Exposed beta strands pose an awkward chemical problem: charged, polar and oily side chains lie close together, and a binder must cover the oily ones without leaving the others short of water or partners. The target here, the lipopolysaccharide transport periplasmic protein LptA, presents such a surface to a helical minibinder of 93 residues.

Target sequence: MSCYWLALLLVWPAVASAELRLHVDKNRIGFVQAYLENAGDAPLTVVTGNLRYQQQGDRVEIVPEQPVWSRSDGDVLLKGSLLTYAPVTLRPGEITFLQNPNIRVVAKEVVYTIPENWAALQGTWSGSTSVSLKLR

Starting binder: SASGLSAAEIRRRLRRLRRFKKAILETASDEETHRVLLRVAREIEVESALRLFRLAEKYGYPPEKRRRIYKYVTNLLLDLINDFIAELEDAAQ

Co-folded model of the target and the binder:
Amino acid sequence: MSCYWLALLLVWPAVASAELRLHVDKNRIGFVQAYLENAGDAPLTVVTGNLRYQQQGDRVEIVPEQPVWSRSDGDVLLKGSLLTYAPVTLRPGEITFLQNPNIRVVAKEVVYTIPENWAALQGTWSGSTSVSLKLR
Amino acid sequence: SASGLSAAEIRRRLRRLRRFKKAILETASDEETHRVLLRVAREIEVESALRLFRLAEKYGYPPEKRRRIYKYVTNLLLDLINDFIAELEDAAQ
Repeated sequence: MSCYWLALLLVWPAVASAELRLHVDKNRIGFVQAYLENAGDAPLTVVTGNLRYQQQGDRVEIVPEQPVWSRSDGDVLLKGSLLTYAPVTLRPGEITFLQNPNIRVVAKEVVYTIPENWAALQGTWSGSTSVSLKLR
Repeated sequence: SASGLSAAEIRRRLRRLRRFKKAILETASDEETHRVLLRVAREIEVESALRLFRLAEKYGYPPEKRRRIYKYVTNLLLDLINDFIAELEDAAQ
């Protein structure tokens, strides 16, 4: 009975909340910079590079590029390695900027999506997060 | 006039914004840059910049990471200040 309470004091349930928020800073012309915030209470590793920006009307999607495979005699080039995606580990409240930030377009919504099966191979956060923008 | 501002009010706001711009461009050290950027971000109420400075303090960011933050905040504040100046100059016509 007494050891049960000591175990609870020594090992409390670690409630990890992995919440990622997308933000955009903008001026009157368009949006200037996209960045990610770890809004949770545990570290997150996020993809910041090798991203594809796709616009469909008023929506911009940010997704990881597909791996590029190359073959040469005696050499193997691993284009899908985690390092090419510029992973960043964010502590709670930390932010990081997305590479290829040159999105100066009029958009109503920006969405950052990392597919779960892709993330499992890379060891990163997976899911979808978005931000709504008022057009100017 | 836009927002109901008088010509004198518009001129006063333009002088203030131009002083902010000059102060940002004329910083000579990391410490001066931090102080000026923080003051201007407070004055024009740029929350993302204020958040970045709080995080740098909370986590004790090293100088190179602080300088990347200074570069980002500098560009953000200058873009916003130029935008405000353009609006006020249009309102003065």

All structures and outcomes below are computed predictions, plausible but untested by experiment. Each design mutates the parent, meaning the best binder so far, and is compared with it.

In the binder's helix 3, Leu55 lies against target Gly93 and Glu94, while Tyr59 touches target Arg91 and Glu94 and hydrogen-bonds to the Pro92 backbone. Is L55Y+Y59H likely to strengthen binding?

Result: No, it is predicted to weaken binding greatly. The model finds no reliable placement for the binder, and neither mutation can be blamed alone.

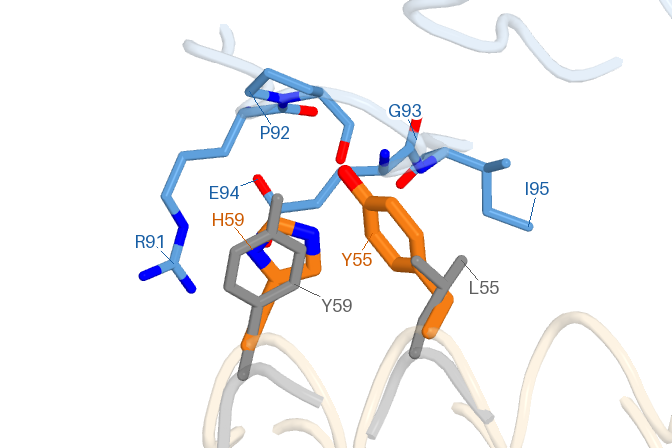
L55Y+Y59H laid onto the parent's pose, with old side chains gray, new ones orange and target Arg91 through Ile95 blue. Dashes in these pictures mark polar contacts in a single prediction; the text follows the consensus of the predictions, so the two can differ.

Tyr61, in a binder loop, hydrogen-bonds to target Glu94. Does Y61W reduce the predicted affinity?

Result: Yes, modelled affinity falls sharply, and no clear complex emerges. Tryptophan is bulkier and lacks tyrosine's hydroxyl, so it may be unable to reproduce that bond.

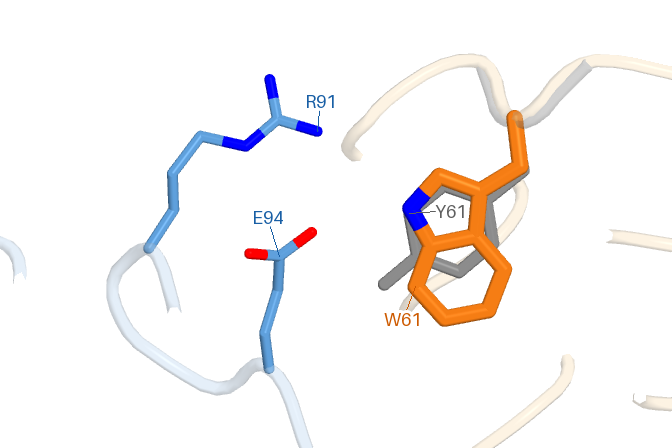
Y61W laid onto the parent's pose beside target Arg91 and Glu94.

Binder Ser48, in helix 3, hydrogen-bonds to target Asp25 and touches Tyr35. Does S48N represent an improvement in computed binding?

Result: No, a predicted regression. The binder's position becomes uncertain, perhaps because the longer amide fits poorly where a small hydroxyl meets the carboxylate.

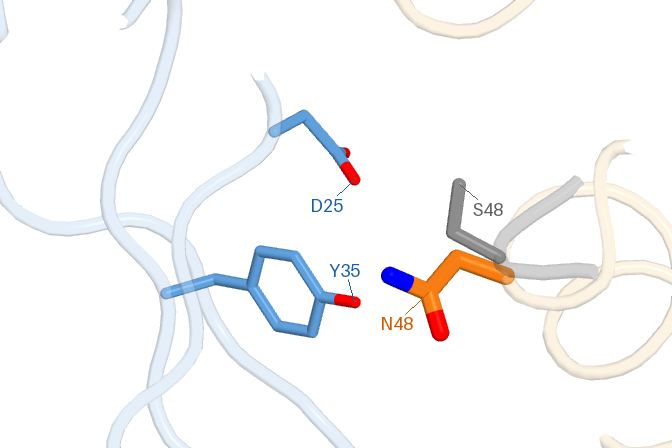
S48N overlaid on the parent's pose near target Asp25 and Tyr35.

Leu80, in the binder's helix 4, only grazes target Lys26. Does the L80M design hold on more tightly in the model?

Result: Seemingly not; its predicted grip loosens. No dependable pose remains, which so marginal a contact does not explain.

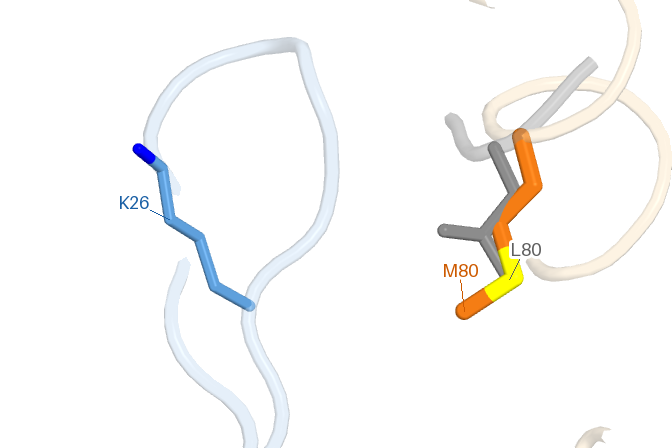
L80M beside target Lys26.

Binder Arg68, also in helix 4, has no lasting contact with the target. Is R68E likely to strengthen binding?

Result: Yes, predicted binding improves, and this design becomes the parent. Glu68 rests against target Phe97, and the binder shifts. Its Arg51 gains target His23, its Leu52 trades target Ile95 for Tyr35, and its Leu55 moves from target Gly93 and Glu94 to Glu37. The benefit may come from this reseating as much as from the glutamate's own contact.

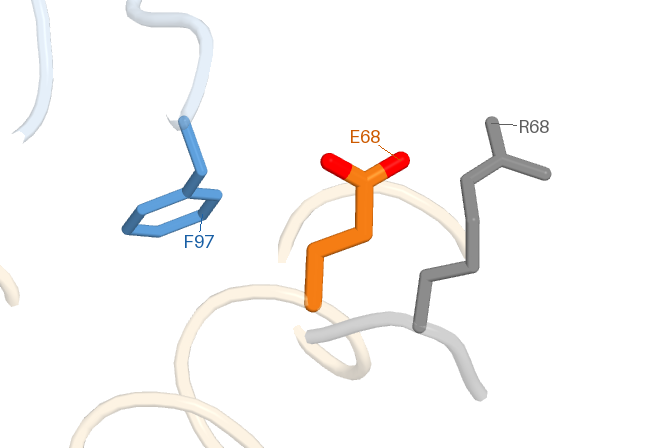
R68E beside target Phe97.

In the shifted pose, binder Tyr72 in helix 4 touches target Asp25, Gln33, Tyr35 and Phe97, and hydrogen-bonds to Asp25 and the Gln33 backbone. Does Y72H reduce the expected affinity?

Result: Yes, expected affinity drops. His72 hydrogen-bonds to target Asp25 and Gln33 but misses Tyr35, and binder Ile69 loses target Ile95. The smaller ring probably fills this partly aromatic patch less well.

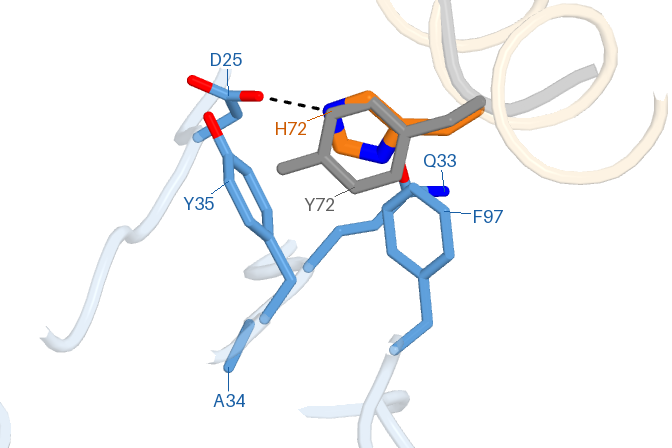
Y72H among target Asp25, Gln33, Ala34, Tyr35 and Phe97.

Further along helix 4, binder Asp79 touches and hydrogen-bonds to target Asn27. Does D79Q improve modelled binding?

Result: Yes, a predicted improvement, and D79Q joins R68E in the parent. Gln79 still touches target Asn27 but gives up the hydrogen bond, so the contacts offer no obvious reason. A neutral side chain may simply cost less to shield from water than a carboxylate.

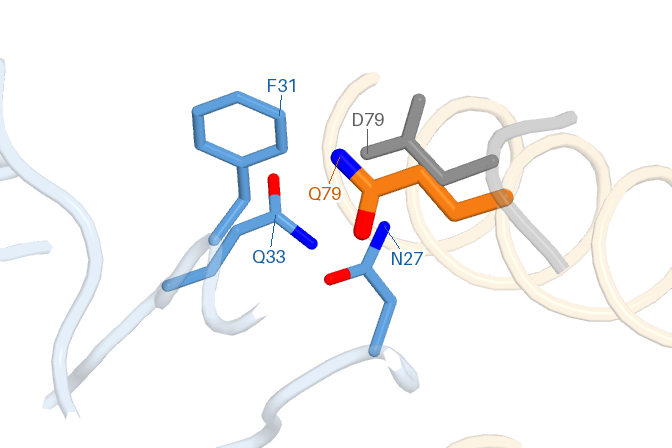
D79Q near target Asn27, Phe31 and Gln33.

Binder Tyr59 now leans on target Pro92 and Gly93. Is the Y59T design expected to hold the target more tightly?

Result: Seemingly not; its computed grip loosens greatly. Thr59 just brushes target Gly93 and Glu94, while binder Arg51 and Leu55 lose target His23 and Glu37, respectively. Threonine probably lacks the reach and broad face with which tyrosine steadies helix 3.

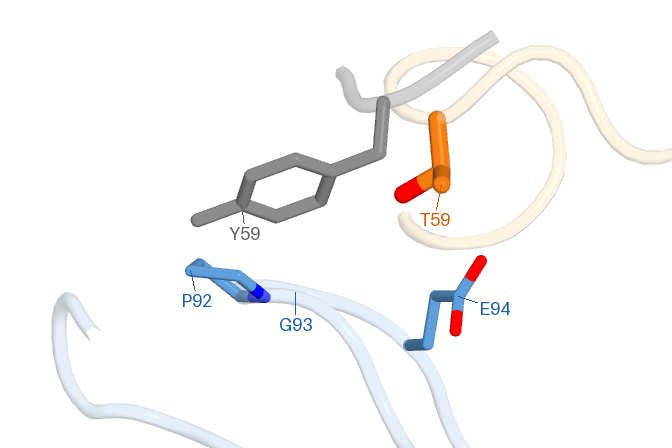
Y59T beside target Pro92, Gly93 and Glu94.

Binder Leu76, in helix 4, sits against target Asp25. Is L76K likely to strengthen binding?

Result: No, predicted binding is much weaker, with no settled pose. Lysine might seem a natural partner for aspartate, but the site may depend more on leucine's compact, nonpolar shape.

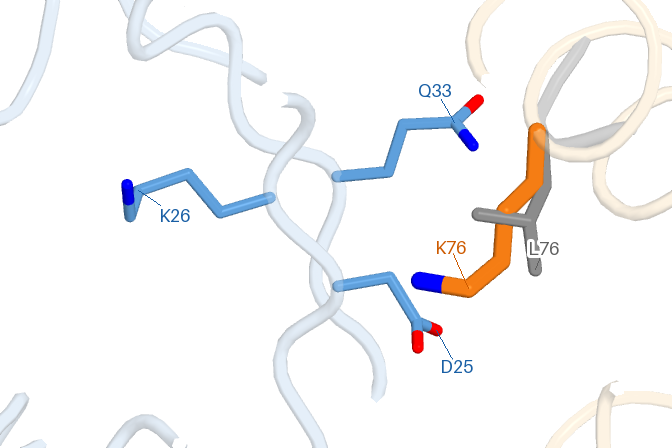
L76K laid onto the parent's pose near target Asp25, Lys26 and Gln33.

Binder Asp83, in helix 4, touches target Arg28 in a loop and hydrogen-bonds to its backbone. Does D83E reduce the computed affinity?

Result: Yes, by a large predicted margin. Glu83 keeps those contacts and adds a hydrogen bond to target Asn27, binder Glu87 forms a salt bridge with target Arg28, and binder Leu52 regains target Ile95. However, binder Ile69 and Gln79 lose target Ile95 and Asn27, respectively. The extra methylene may nudge helix 4 out of place, at a cost the new bonds cannot repay.

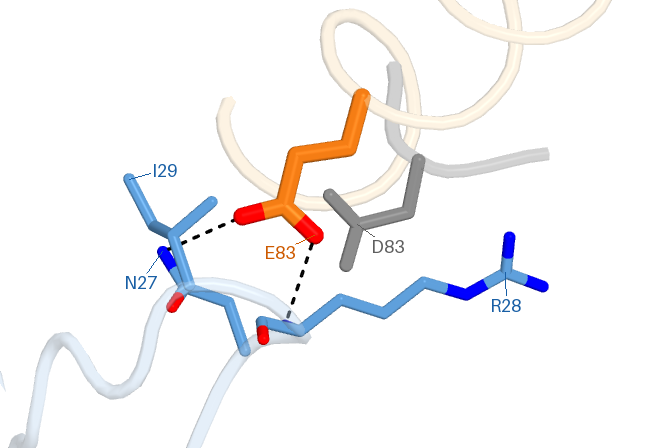
D83E beside target Asn27, Arg28 and Ile29.

Binder Arg51, in helix 3, touches target His23, and binder Lys65, in helix 4, hydrogen-bonds to the backbone of target Ile95. Does R51F+K65R represent a predicted improvement?

Result: No, a large regression in modelled binding. Both new residues keep the old contacts, which leaves the loss unexplained and attributable to either mutation or both.

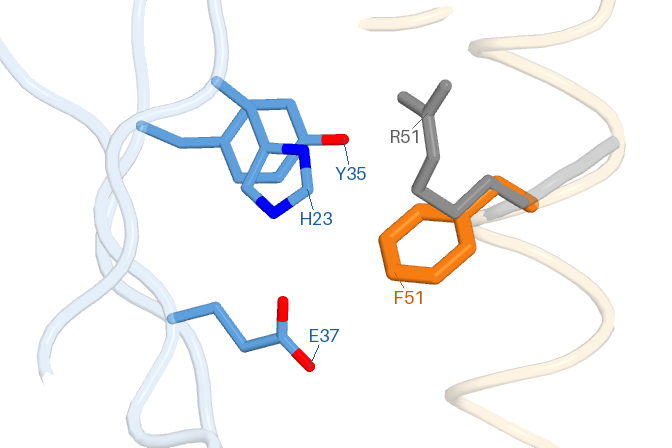
R51F near target His23, Tyr35 and Glu37.

Binder Leu55 rests on target Glu37 in the current parent. Does the L55S design hold on more tightly in the model?

Result: Seemingly not; its predicted hold weakens. Ser55 makes no lasting contact, and binder Arg51 and Ile69 part from target His23 and Ile95, respectively. Serine is probably too short to span the gap that leucine fills.

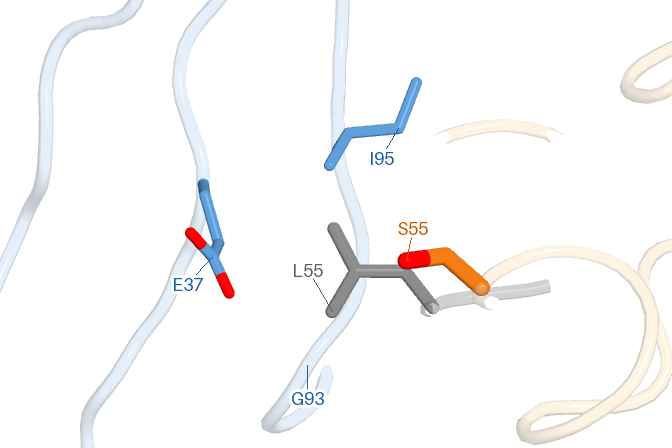
L55S near target Glu37, Gly93 and Ile95.

Binder Ile69, in helix 4, makes a hydrophobic contact with target Ile95. Is I69T likely to strengthen binding?

Result: No, binding is expected to weaken severely, and the binder cannot be placed reliably. Threonine keeps the branching but is smaller and polar, which probably spoils the match between two oily side chains.

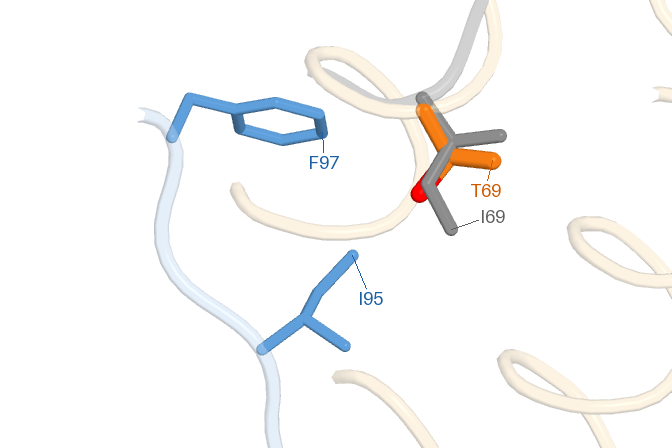
I69T overlaid on the parent's pose beside target Ile95 and Phe97.

Binder Tyr59 covers target Pro92 and Gly93, while binder Gln79 meets target Asn27. Does Y59R+Q79S reduce the modelled affinity?

Result: Yes, predicted affinity declines. Ser79 keeps target Asn27, but Arg59 retains only target Gly93. Binder Leu55 slides from target Glu37 to Ile95, and binder Arg51 loses target His23. The resemblance to Y59T points toward the missing ring, although the two mutations are not separated here.

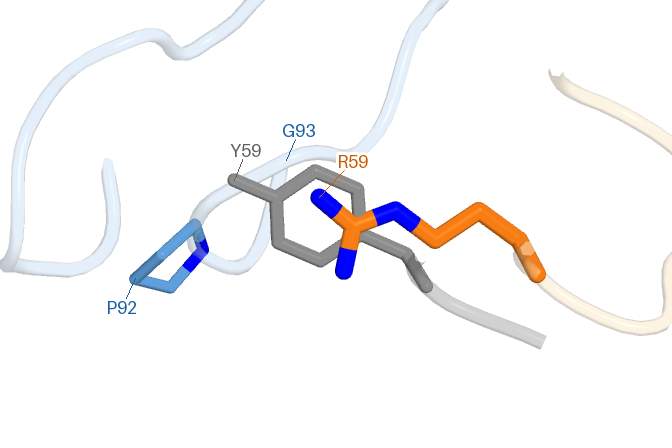
Y59R beside target Pro92 and Gly93.

L76N puts an amide of similar size in place of the binder leucine that touches target Asp25. Does it improve computed binding?

Result: No, a large predicted regression, with no well-defined complex. Together with L76K, this suggests that polar groups are unwelcome here, charged or not.

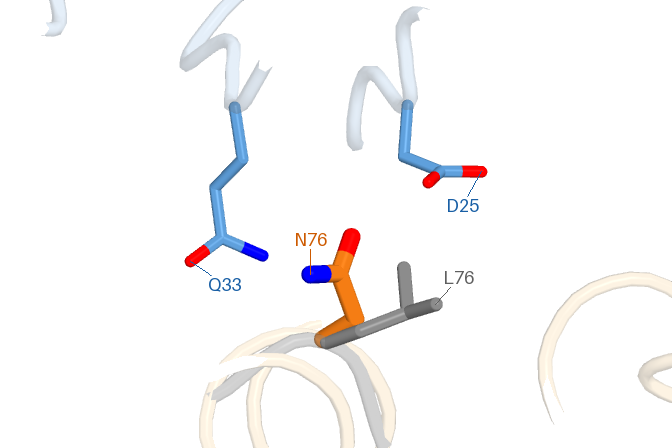
L76N laid onto the parent's pose near target Asp25 and Gln33.

D83H replaces the binder aspartate that hydrogen-bonds to the backbone of target Arg28. Is this design expected to grip more tightly?

Result: Seemingly not; its modelled grip is far looser and its pose unresolved. Since glutamate also fares badly, the position probably needs a carboxylate on a short stalk.

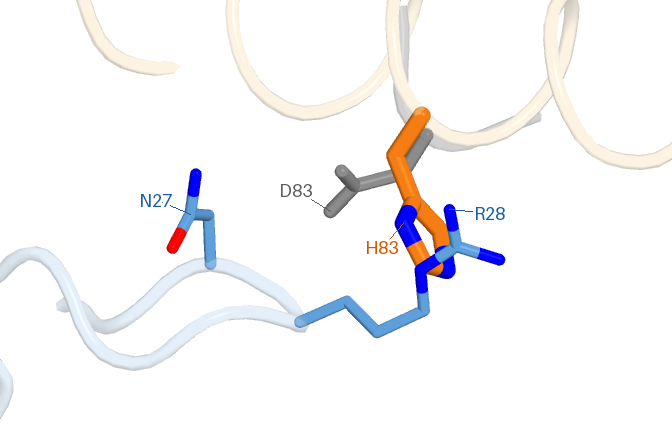
D83H overlaid on the parent's pose beside target Asn27 and Arg28.

Binder Leu80 and Asp90, both in helix 4, make no persistent target contact in this parent. Is L80R+D90E likely to strengthen binding?

Result: Yes, predicted binding strengthens, and both mutations enter the parent. Glu90 forms a salt bridge with target Arg28, whereas Arg80 lies near the like charge of target Arg136. Binder Asp83 gains target Asn27, while binder Arg51 and Tyr59 lose target His23 and Pro92, respectively. The salt bridge may outweigh the repulsion, but neither mutation is tested alone.

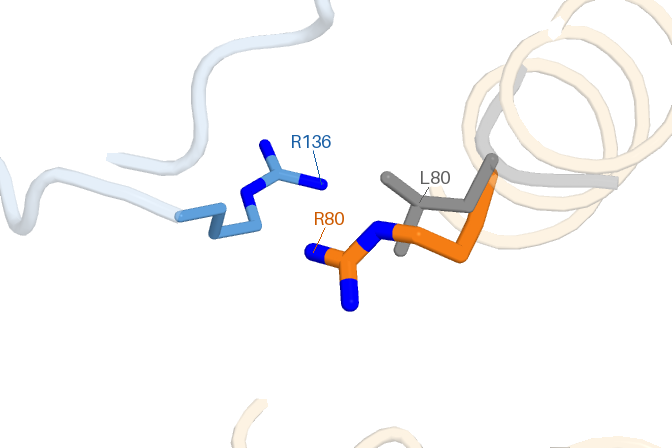
L80R near target Arg136.

L76Y places an aromatic ring where the binder's leucine meets target Asp25. Does it reduce the predicted affinity?

Result: Yes, computed affinity falls steeply, and no convincing pose appears. Tyrosine is both larger and more polar than leucine, and either change could upset a close fit.

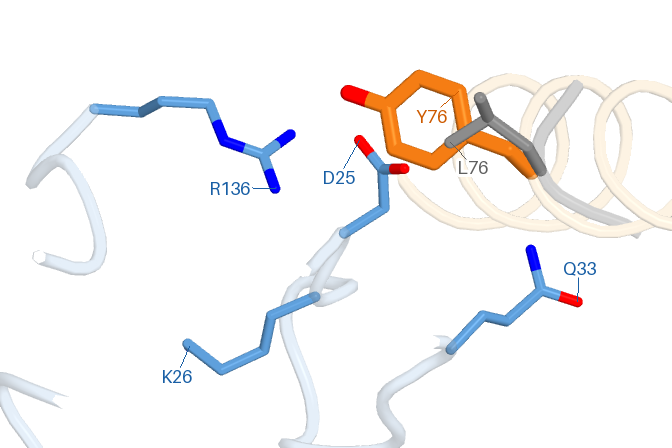
L76Y laid onto the parent's pose near target Asp25, Lys26, Gln33 and Arg136.

Binder His34, in helix 2, has no regular target partner, while binder Gln79 touches target Asn27. Does H34E+Q79S represent an improvement in modelled binding?

Result: No; predicted binding is about the same, so the parent stays. Glu34 also finds no steady partner, and Ser79 hydrogen-bonds to target Asn27. Binder Tyr59 regains target Pro92 as binder Asp83 loses target Asn27, changes that may roughly cancel.

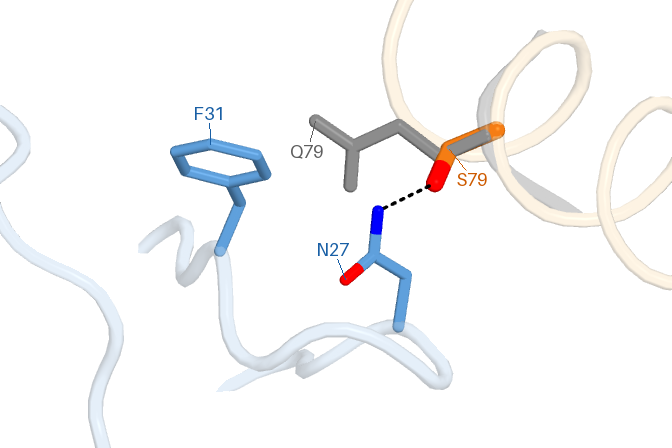
Q79S beside target Asn27 and Phe31.

The best design overall is R68E+D79Q+L80R+D90E, which has a confidently modelled interface and is predicted to bind far better than the starting binder.

Final sequence: SASGLSAAEIRRRLRRLRRFKKAILETASDEETHRVLLRVAREIEVESALRLFRLAEKYGYPPEKRREIYKYVTNLLLQRINDFIAELEEAAQ

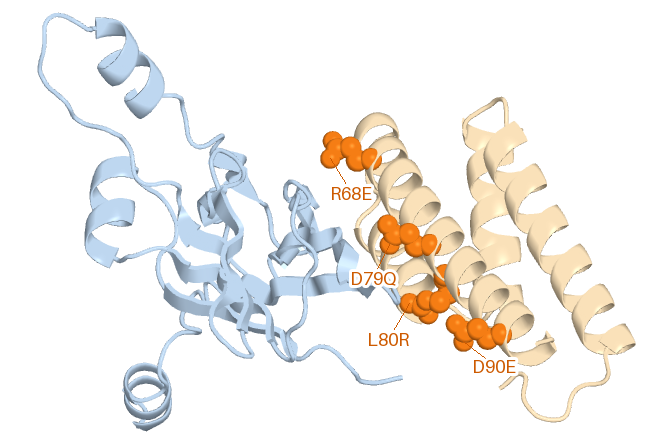
The final complex, with the target pale blue, the binder pale orange and side chains that differ from the start as orange spheres.

The predictions favor a binder whose helix 4 carries most of the interface. Its center needs well-fitted hydrophobic and aromatic side chains: Ile69 against target Ile95 and Phe97, Leu76 against target Asp25, and Tyr72 spanning target Tyr35 and Phe97 while hydrogen-bonding to Asp25 and Gln33. Glutamate is preferred to arginine at binder position 68. Toward target Asn27 and Arg28, the model favors a neutral polar residue at binder position 79 and the short aspartate at 83. Binder Glu90 adds a salt bridge, though its benefit is seen only together with Arg80.

Helix 3 and the following loop give support through the binder's small Ser48 hydroxyl, its nonpolar Leu55, and its Tyr59 and Tyr61 rings near target Gly93. The predictions argue against shrinking binder residues 55, 59, 69 or 72, enlarging 48, 61 or 83, or putting polar or bulky groups at 76. They also favor overall fit above added hydrogen bonds, so a new polar contact is best avoided when it disturbs the packing around it.